# Substitutions in a nanobody designed against a DUF721 protein

The target was a DUF721 domain-containing protein from a Saprospiraceae bacterium.

Target sequence: MSKLFSSNEKTFKELMSELVKAPGIRRQYLKVVMKTTWEEEMGPLVVKYTKRLTINKGTLTVSVSSAPLRQELMFNKVKIIEMMNKAFGEELVKEVVIA

Starting nanobody, numbered sequentially: QVQLVESGGGLVQAGGSLRLSCAASGRNFWVYSIGWFRQAQGKEREFVATIAFIGNATYYTNSVKGRFTISRDDATNTVYLQMNSLKPEDTAIYYCAATRDYDGLPLTRPSDYDYWGQGTQVTVSS

All structures and binding outcomes described here were predicted rather than measured.

## CDR2 and CDR3

Round 1 combined I54N and R100E. Binder Ile54 had rested against target Pro68 and Leu69, while binder Arg100 had hydrogen-bonded to the backbone of target Glu40 and Glu41 and lain against Met42 and Gly43. If both substitutions were made, binding would probably be severely compromised. No reliable complex emerged, and the parent sequence was kept. A carboxylate may suit this acidic helix end poorly, although the loss of hydrophobic Ile54 could also have contributed.

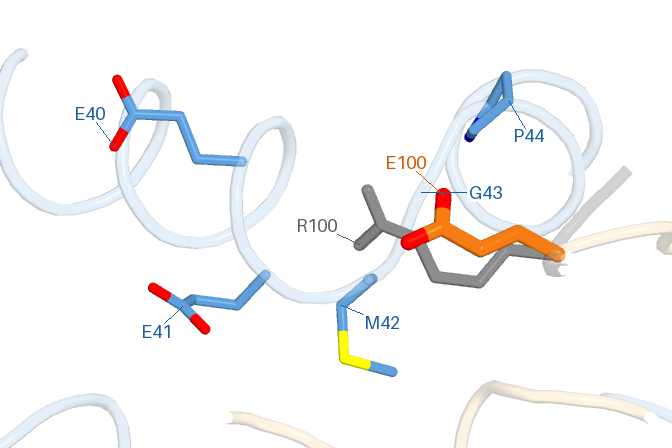
R100E laid onto the parent pose near target Glu40 to Pro44, with the old side chain gray, the new one orange and target residues blue. These views use one predicted model apiece and draw its polar contacts as dashes; only those that persist from model to model count as bonds in the text.

Round 2 paired F53W with G55R. Binder Phe53 had contacted target Leu69 and Glu72, and binder Gly55 had formed a backbone hydrogen bond to that glutamate. With this pair, the binder likely ranked below the parent sequence, which was retained. Both new residues preserved those contacts, but binder Ile54 lost target Leu69, suggesting that the added bulk shifted CDR2.

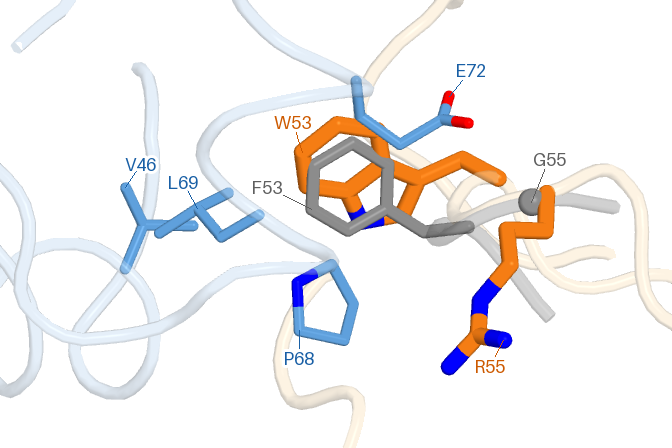
F53W and G55R with target Val46, Pro68, Leu69 and Glu72.

Round 3 tested Y102F, where the binder's tyrosine had only grazed target Leu45. According to the structural model, the substitution left binding essentially unaffected, and it was not adopted. Phenylalanine made the same marginal contact, so the hydroxyl appeared to contribute little.

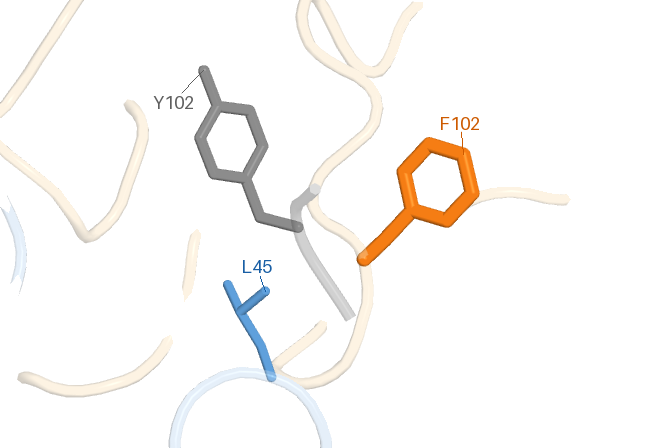
Y102F beside target Leu45.

## CDR1 and its partner loops

Round 4 introduced R27L, F53S, G55D and R100A. Binder Arg27 had formed a salt bridge with target Glu41, close to the like-charged target Lys86. Binder Phe53 and Gly55 had engaged the target around Glu72, and binder Arg100 the helix end around Glu41. One would expect this variant to bind far more weakly than the parent sequence, and it was discarded. It could not be placed with confidence. Removing two positive charges and adding a negative one plausibly disfavored this glutamate-rich site, as may the loss of an aromatic ring.

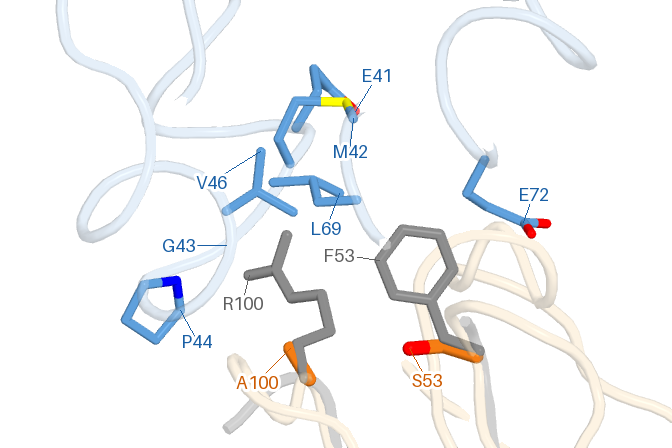
R100A and F53S laid onto the parent pose, with target Glu41, Met42, Leu69 and Glu72.

Round 5 comprised N28I, W30P, F53E and D103G. Binder Asn28 had hydrogen-bonded to target Glu41 and touched Met83, and binder Trp30 had nestled among target Met42, Leu73, Asn76, Lys79 and Ile80. Binder Phe53 had met target Leu69 and Glu72, whereas binder Asp103 had merely brushed target Leu45. Bearing these substitutions, the binder was predicted to bind much less strongly, so the parent sequence stood. No dependable pose was found. Losing the indole or placing a carboxylate beside target Glu72 could each have been costly, but the effects were inseparable.

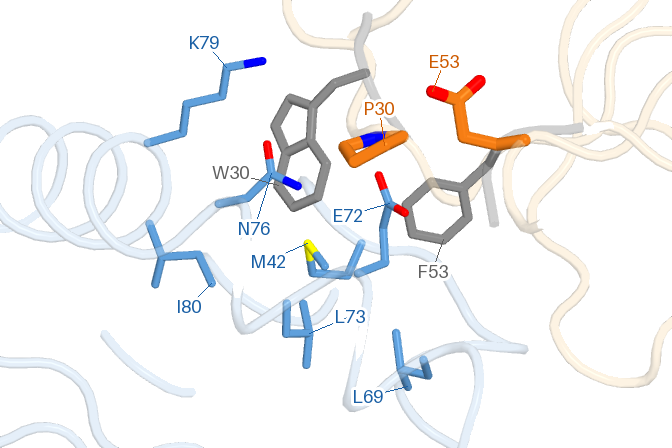
W30P and F53E with target Met42, Leu69, Glu72, Asn76, Lys79 and Ile80.

Round 6 made R27K, V31I, G55A and R100A. Binder Arg27, Val31 and Gly55 had contacted target Glu41, Met42 and Glu72, respectively, and binder Arg100 had held the target backbone at Glu40 and Glu41. For this combination, the prediction was much looser binding, and it was rejected. The binding geometry was uncertain. R100A, which removed a hydrogen-bonding side chain, was a plausible cause, although it was never tested alone.

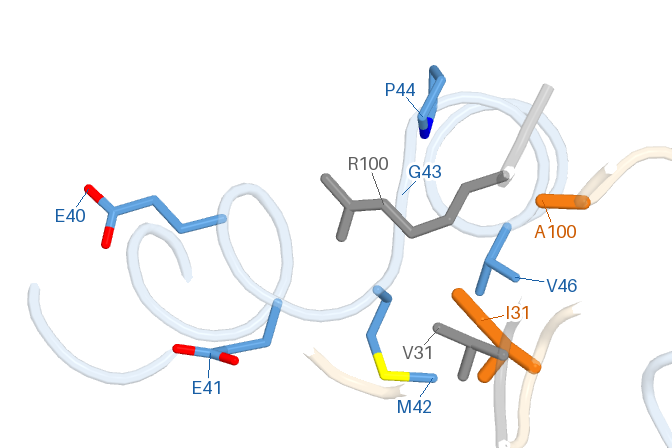
R100A and V31I with target Glu40 to Pro44 and Val46.

## The target surface around Leu45 and Glu72

Round 7 joined G55R to S111G. Binder Gly55 had made its backbone hydrogen bond to target Glu72, while binder Ser111 had no persistent target contact. If these substitutions were made, binding would probably be improved, and the variant became the parent sequence. Binder Arg55 kept the hydrogen bond and reached target Pro68. In CDR3, Arg100 gained a backbone-to-backbone hydrogen bond with target Leu45, and binder Asp101 settled against target Pro44. The broader contact may explain the gain, but neither substitution could be credited alone.

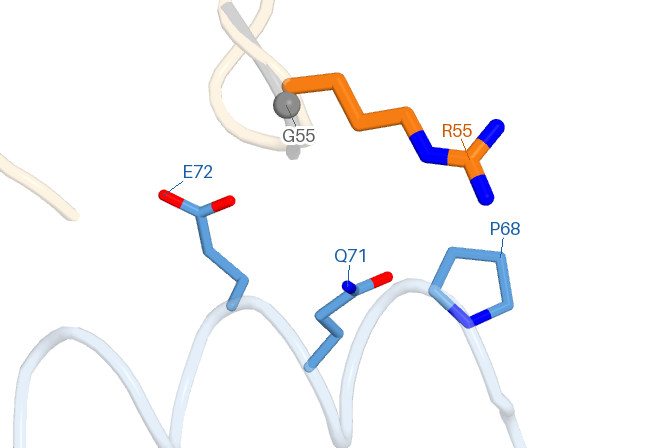
G55R with target Pro68, Gln71 and Glu72.

Round 8 examined F53W alone, at a binder phenylalanine that now touched target Val46, Leu69 and Glu72. With F53W, the binder likely ranked below the parent sequence, so phenylalanine stayed. Tryptophan met the same residues, but the recently gained CDR3 contacts with target Leu45 and Pro44 disappeared. In this background, the larger ring may have displaced CDR3 without compensation.

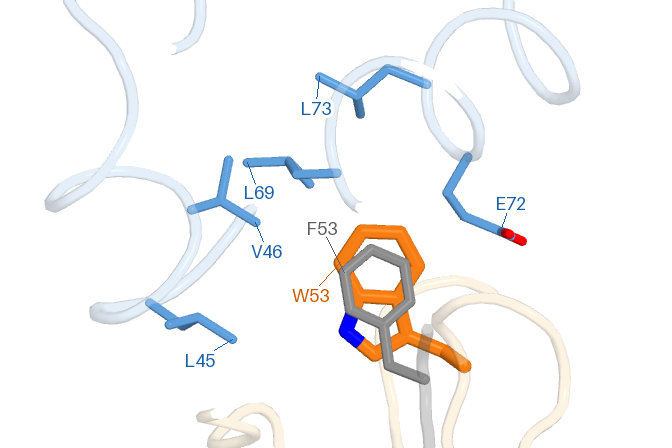
F53W with target Leu45, Val46, Leu69, Glu72 and Leu73.

Round 9 tested R100K. The binder's arginine had hydrogen-bonded to the backbone of target Glu40, Glu41 and Leu45 and rested on Gly43. According to the structural model, R100K decreased binding, and it was dropped. Lysine retained these contacts except the bond to target Leu45, while binder Phe53 lost target Val46. Positive charge alone thus seemed insufficient; the flat guanidinium group, with its several hydrogen-bond donors, may fit the helix end better.

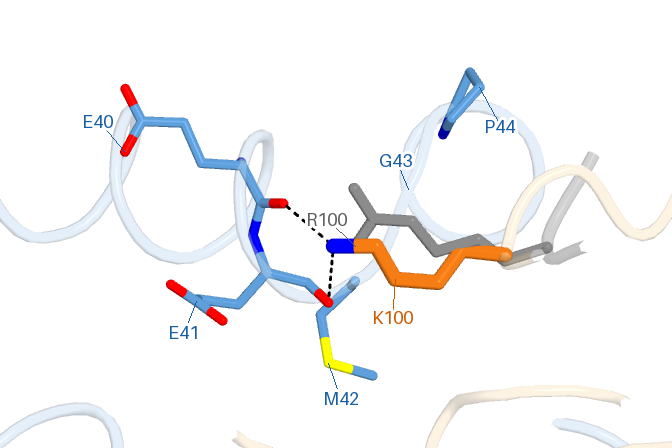
R100K with target Glu40 to Pro44.

Round 10 combined F53W, Y102F, L105S and P106R. Binder Phe53 had lain against target Val46, Leu69 and Glu72, and binder Tyr102 had skimmed target Leu45. Binder Leu105 and Pro106 had made no lasting contact. One would expect this variant to bind more tightly than the parent sequence, and all four substitutions were carried forward.

Binder Trp53 kept the phenylalanine's partners, binder Phe102 packed against target Leu45, Val46 and Tyr49, and binder Ile54 gained target Glu72. As in round 8, binder Arg100 and Asp101 lost target Leu45 and Pro44, respectively. Because neither F53W nor Y102F had helped singly, the benefit appeared to depend on context. The substitutions at 105 and 106 perhaps reshaped CDR3 so that Phe102 could cover this hydrophobic patch.

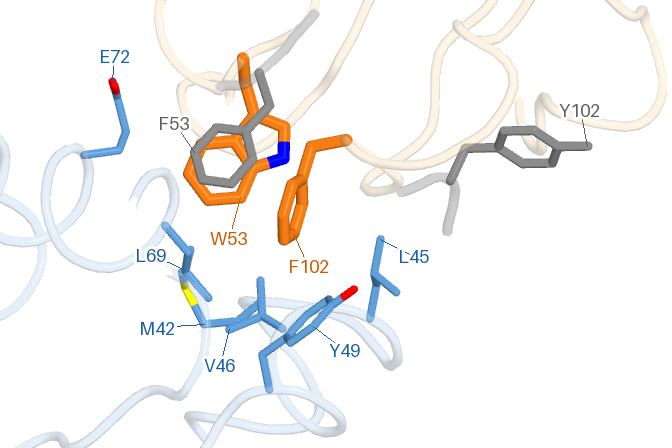
F53W and Y102F with target Leu45, Val46, Tyr49, Leu69 and Glu72.

## CDR1 and CDR3 around target Glu41

Round 11 paired N28W with D103V. Binder Asn28 had hydrogen-bonded to target Glu41 beside Met83, and binder Asp103 had scarcely reached target Leu45. Bearing both substitutions, the binder was predicted to bind far less strongly and was set aside. No trustworthy arrangement was obtained. A bulky indole may have been unable to replace the small polar contact, although D103V could also have mattered.

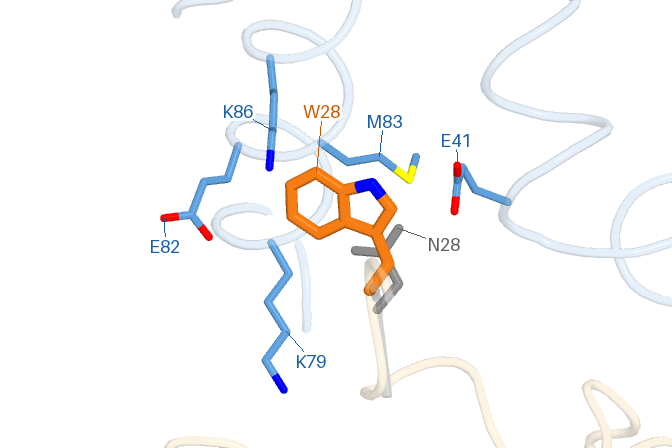
N28W with target Glu41, Lys79, Glu82, Met83 and Lys86.

Round 12 introduced N28I alone, replacing the same binder asparagine between target Glu41 and Met83. Here the modelled binding was much looser, and the parent sequence was kept. Isoleucine still touched both target residues but could not supply the hydrogen bond. Since the two side chains are similar in size, that bond to the glutamate was probably the important feature.

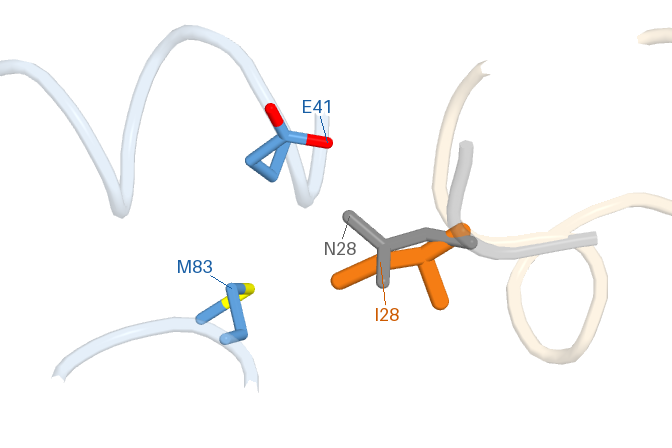
N28I with target Glu41 and Met83.

Round 13 comprised N28Y, W30Y, R100I and D101L. Binder Asn28 and Arg100 had supplied hydrogen bonds around target Glu41, binder Trp30 had occupied the surface spanning target Met42, Leu73, Asn76, Lys79 and Ile80, and binder Asp101 had grazed target Leu45. If these substitutions were made, binding would probably be greatly compromised, and none was retained. The complex could not be modelled reliably, plausibly because polar anchors and aromatic packing were disturbed together.

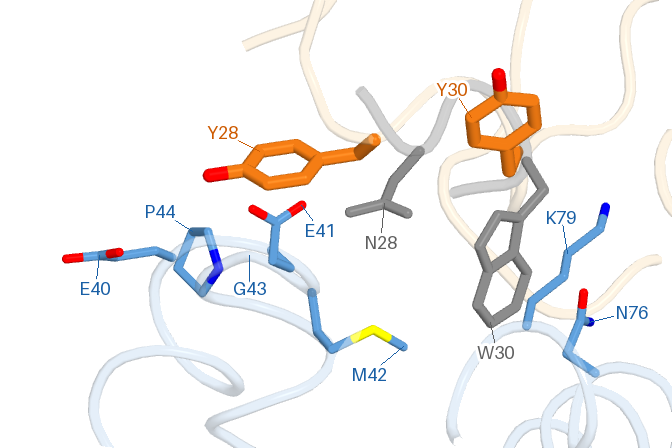
W30Y and N28Y with target Glu40 to Pro44, Asn76 and Lys79.

## Outer CDR3 and the CDR2 tip

Round 14 tested D112E, at a binder aspartate with no sustained target contact. With D112E, the binder likely ranked above the parent sequence, which it replaced. The glutamate also made no lasting contact, and binder Phe102 lost target Val46. The contacts did not explain the gain.

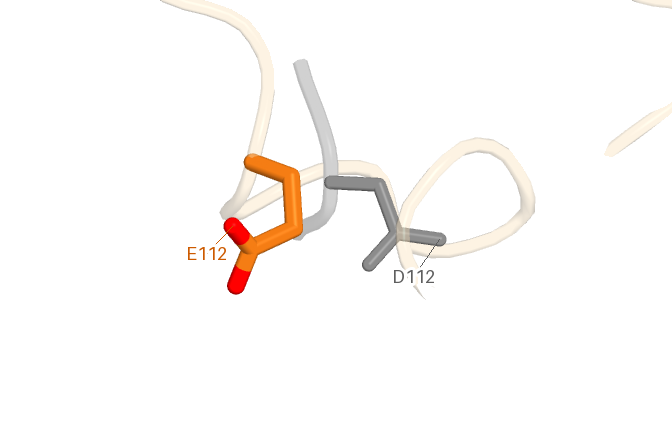
D112E, with no target residue close enough to be drawn.

Round 15 made I54H, where the binder's isoleucine had leaned on target Pro68, Leu69 and Glu72. According to the structural model, the substitution left binding about the same, and isoleucine was kept. Histidine formed a backbone hydrogen bond to target Glu72 and touched Phe75. Binder Trp30 gained target Met83, and binder Trp53 gained target Met42 and a backbone hydrogen bond to Glu72. Conversely, binder Arg55 lost target Pro68 and its bond to Glu72, and binder Arg100 lost target Gly43. Gains and losses apparently balanced.

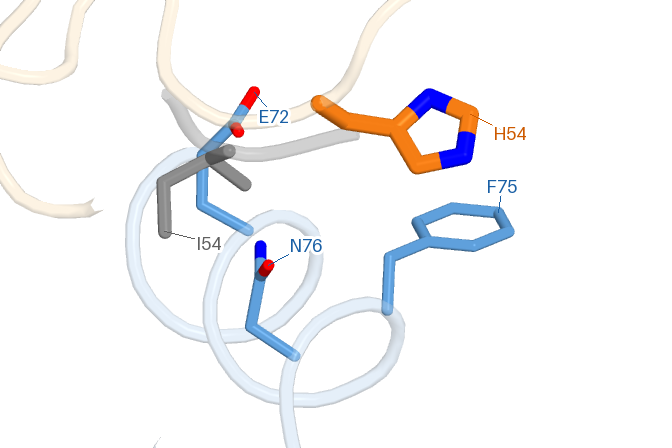
I54H, with the old binder laid onto the new pose, near target Glu72, Phe75 and Asn76.

## CDR1 along the target helix from Asn76 to Lys86

Round 16 examined W30F. The binder's tryptophan had rested against target Asn76, Lys79 and Ile80. One would expect the variant to bind far more weakly than the parent sequence, and it was rejected. Phenylalanine touched the same residues, so no lost partner explained the decline. The larger indole may cover this surface more completely.

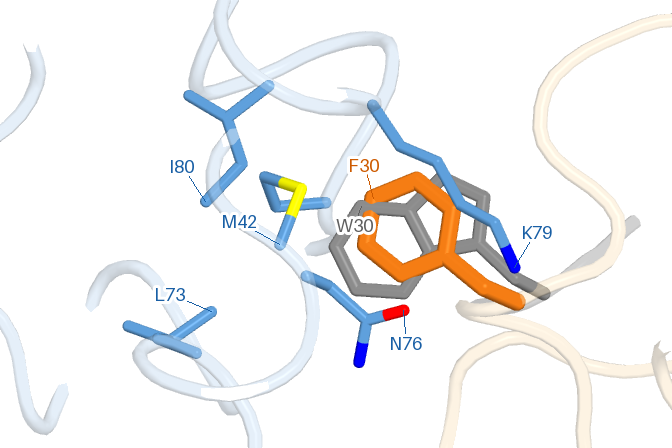
W30F with target Met42, Leu73, Asn76, Lys79 and Ile80.

Round 17 tested R27N, at the binder arginine that had lain against target Glu41 in a salt bridge. Bearing this substitution, the binder was predicted to bind with roughly unchanged strength, and the parent sequence remained. Asparagine instead hydrogen-bonded to target Lys86, which may have offset the lost ion pair.

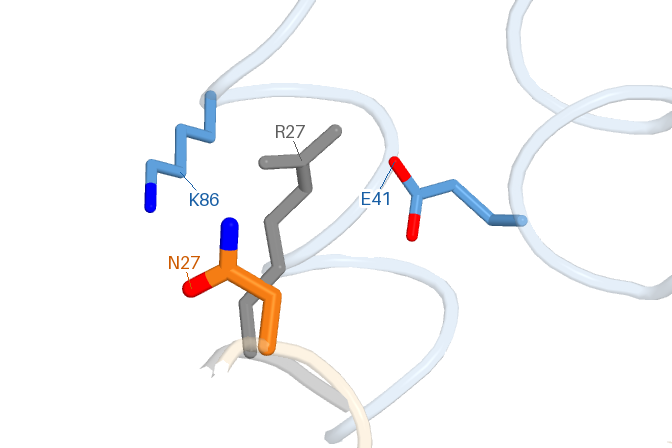
R27N with target Glu41 and Lys86.

## The interface as a whole

The best design, from round 14, carried F53W, G55R, Y102F, L105S, P106R, S111G and D112E. It was predicted to bind far better than the starting nanobody, with a confidently modelled interface.

Final sequence: QVQLVESGGGLVQAGGSLRLSCAASGRNFWVYSIGWFRQAQGKEREFVATIAWIRNATYYTNSVKGRFTISRDDATNTVYLQMNSLKPEDTAIYYCAATRDFDGSRLTRPGEYDYWGQGTQVTVSS

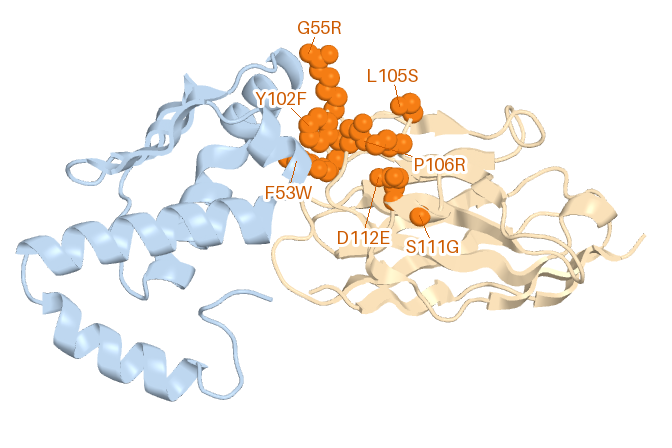
The final complex, with the target pale blue, the binder pale orange and side chains differing from the start as orange spheres.

The predictions most clearly favored three binder residues: Asn28, a small hydrogen-bond donor to target Glu41; Trp30, a large aromatic against target Asn76, Lys79 and Ile80; and Arg100, a guanidinium at the target helix end near Glu40. Isoleucine at 28 was disfavored, as were even the conservative W30F and R100K. Every combination that altered one of these positions was predicted to bind far worse, including those that put acidic side chains near the target's glutamates.

Around these anchors, the favored binder placed Val31 on target Met42, an aromatic residue at 53 on target Val46 and Leu69, Arg55 beside target Pro68, Gln71 and Glu72, and Phe102 on target Leu45 and Tyr49. Binder Trp53, Arg55 and Phe102 were favored only within combinations, and Trp53 was unfavorable alone. Binder positions 27 and 54 each tolerated a polar replacement that found new partners, while the predicted gain from D112E suggested that CDR3 residues away from the contact surface also merit attention.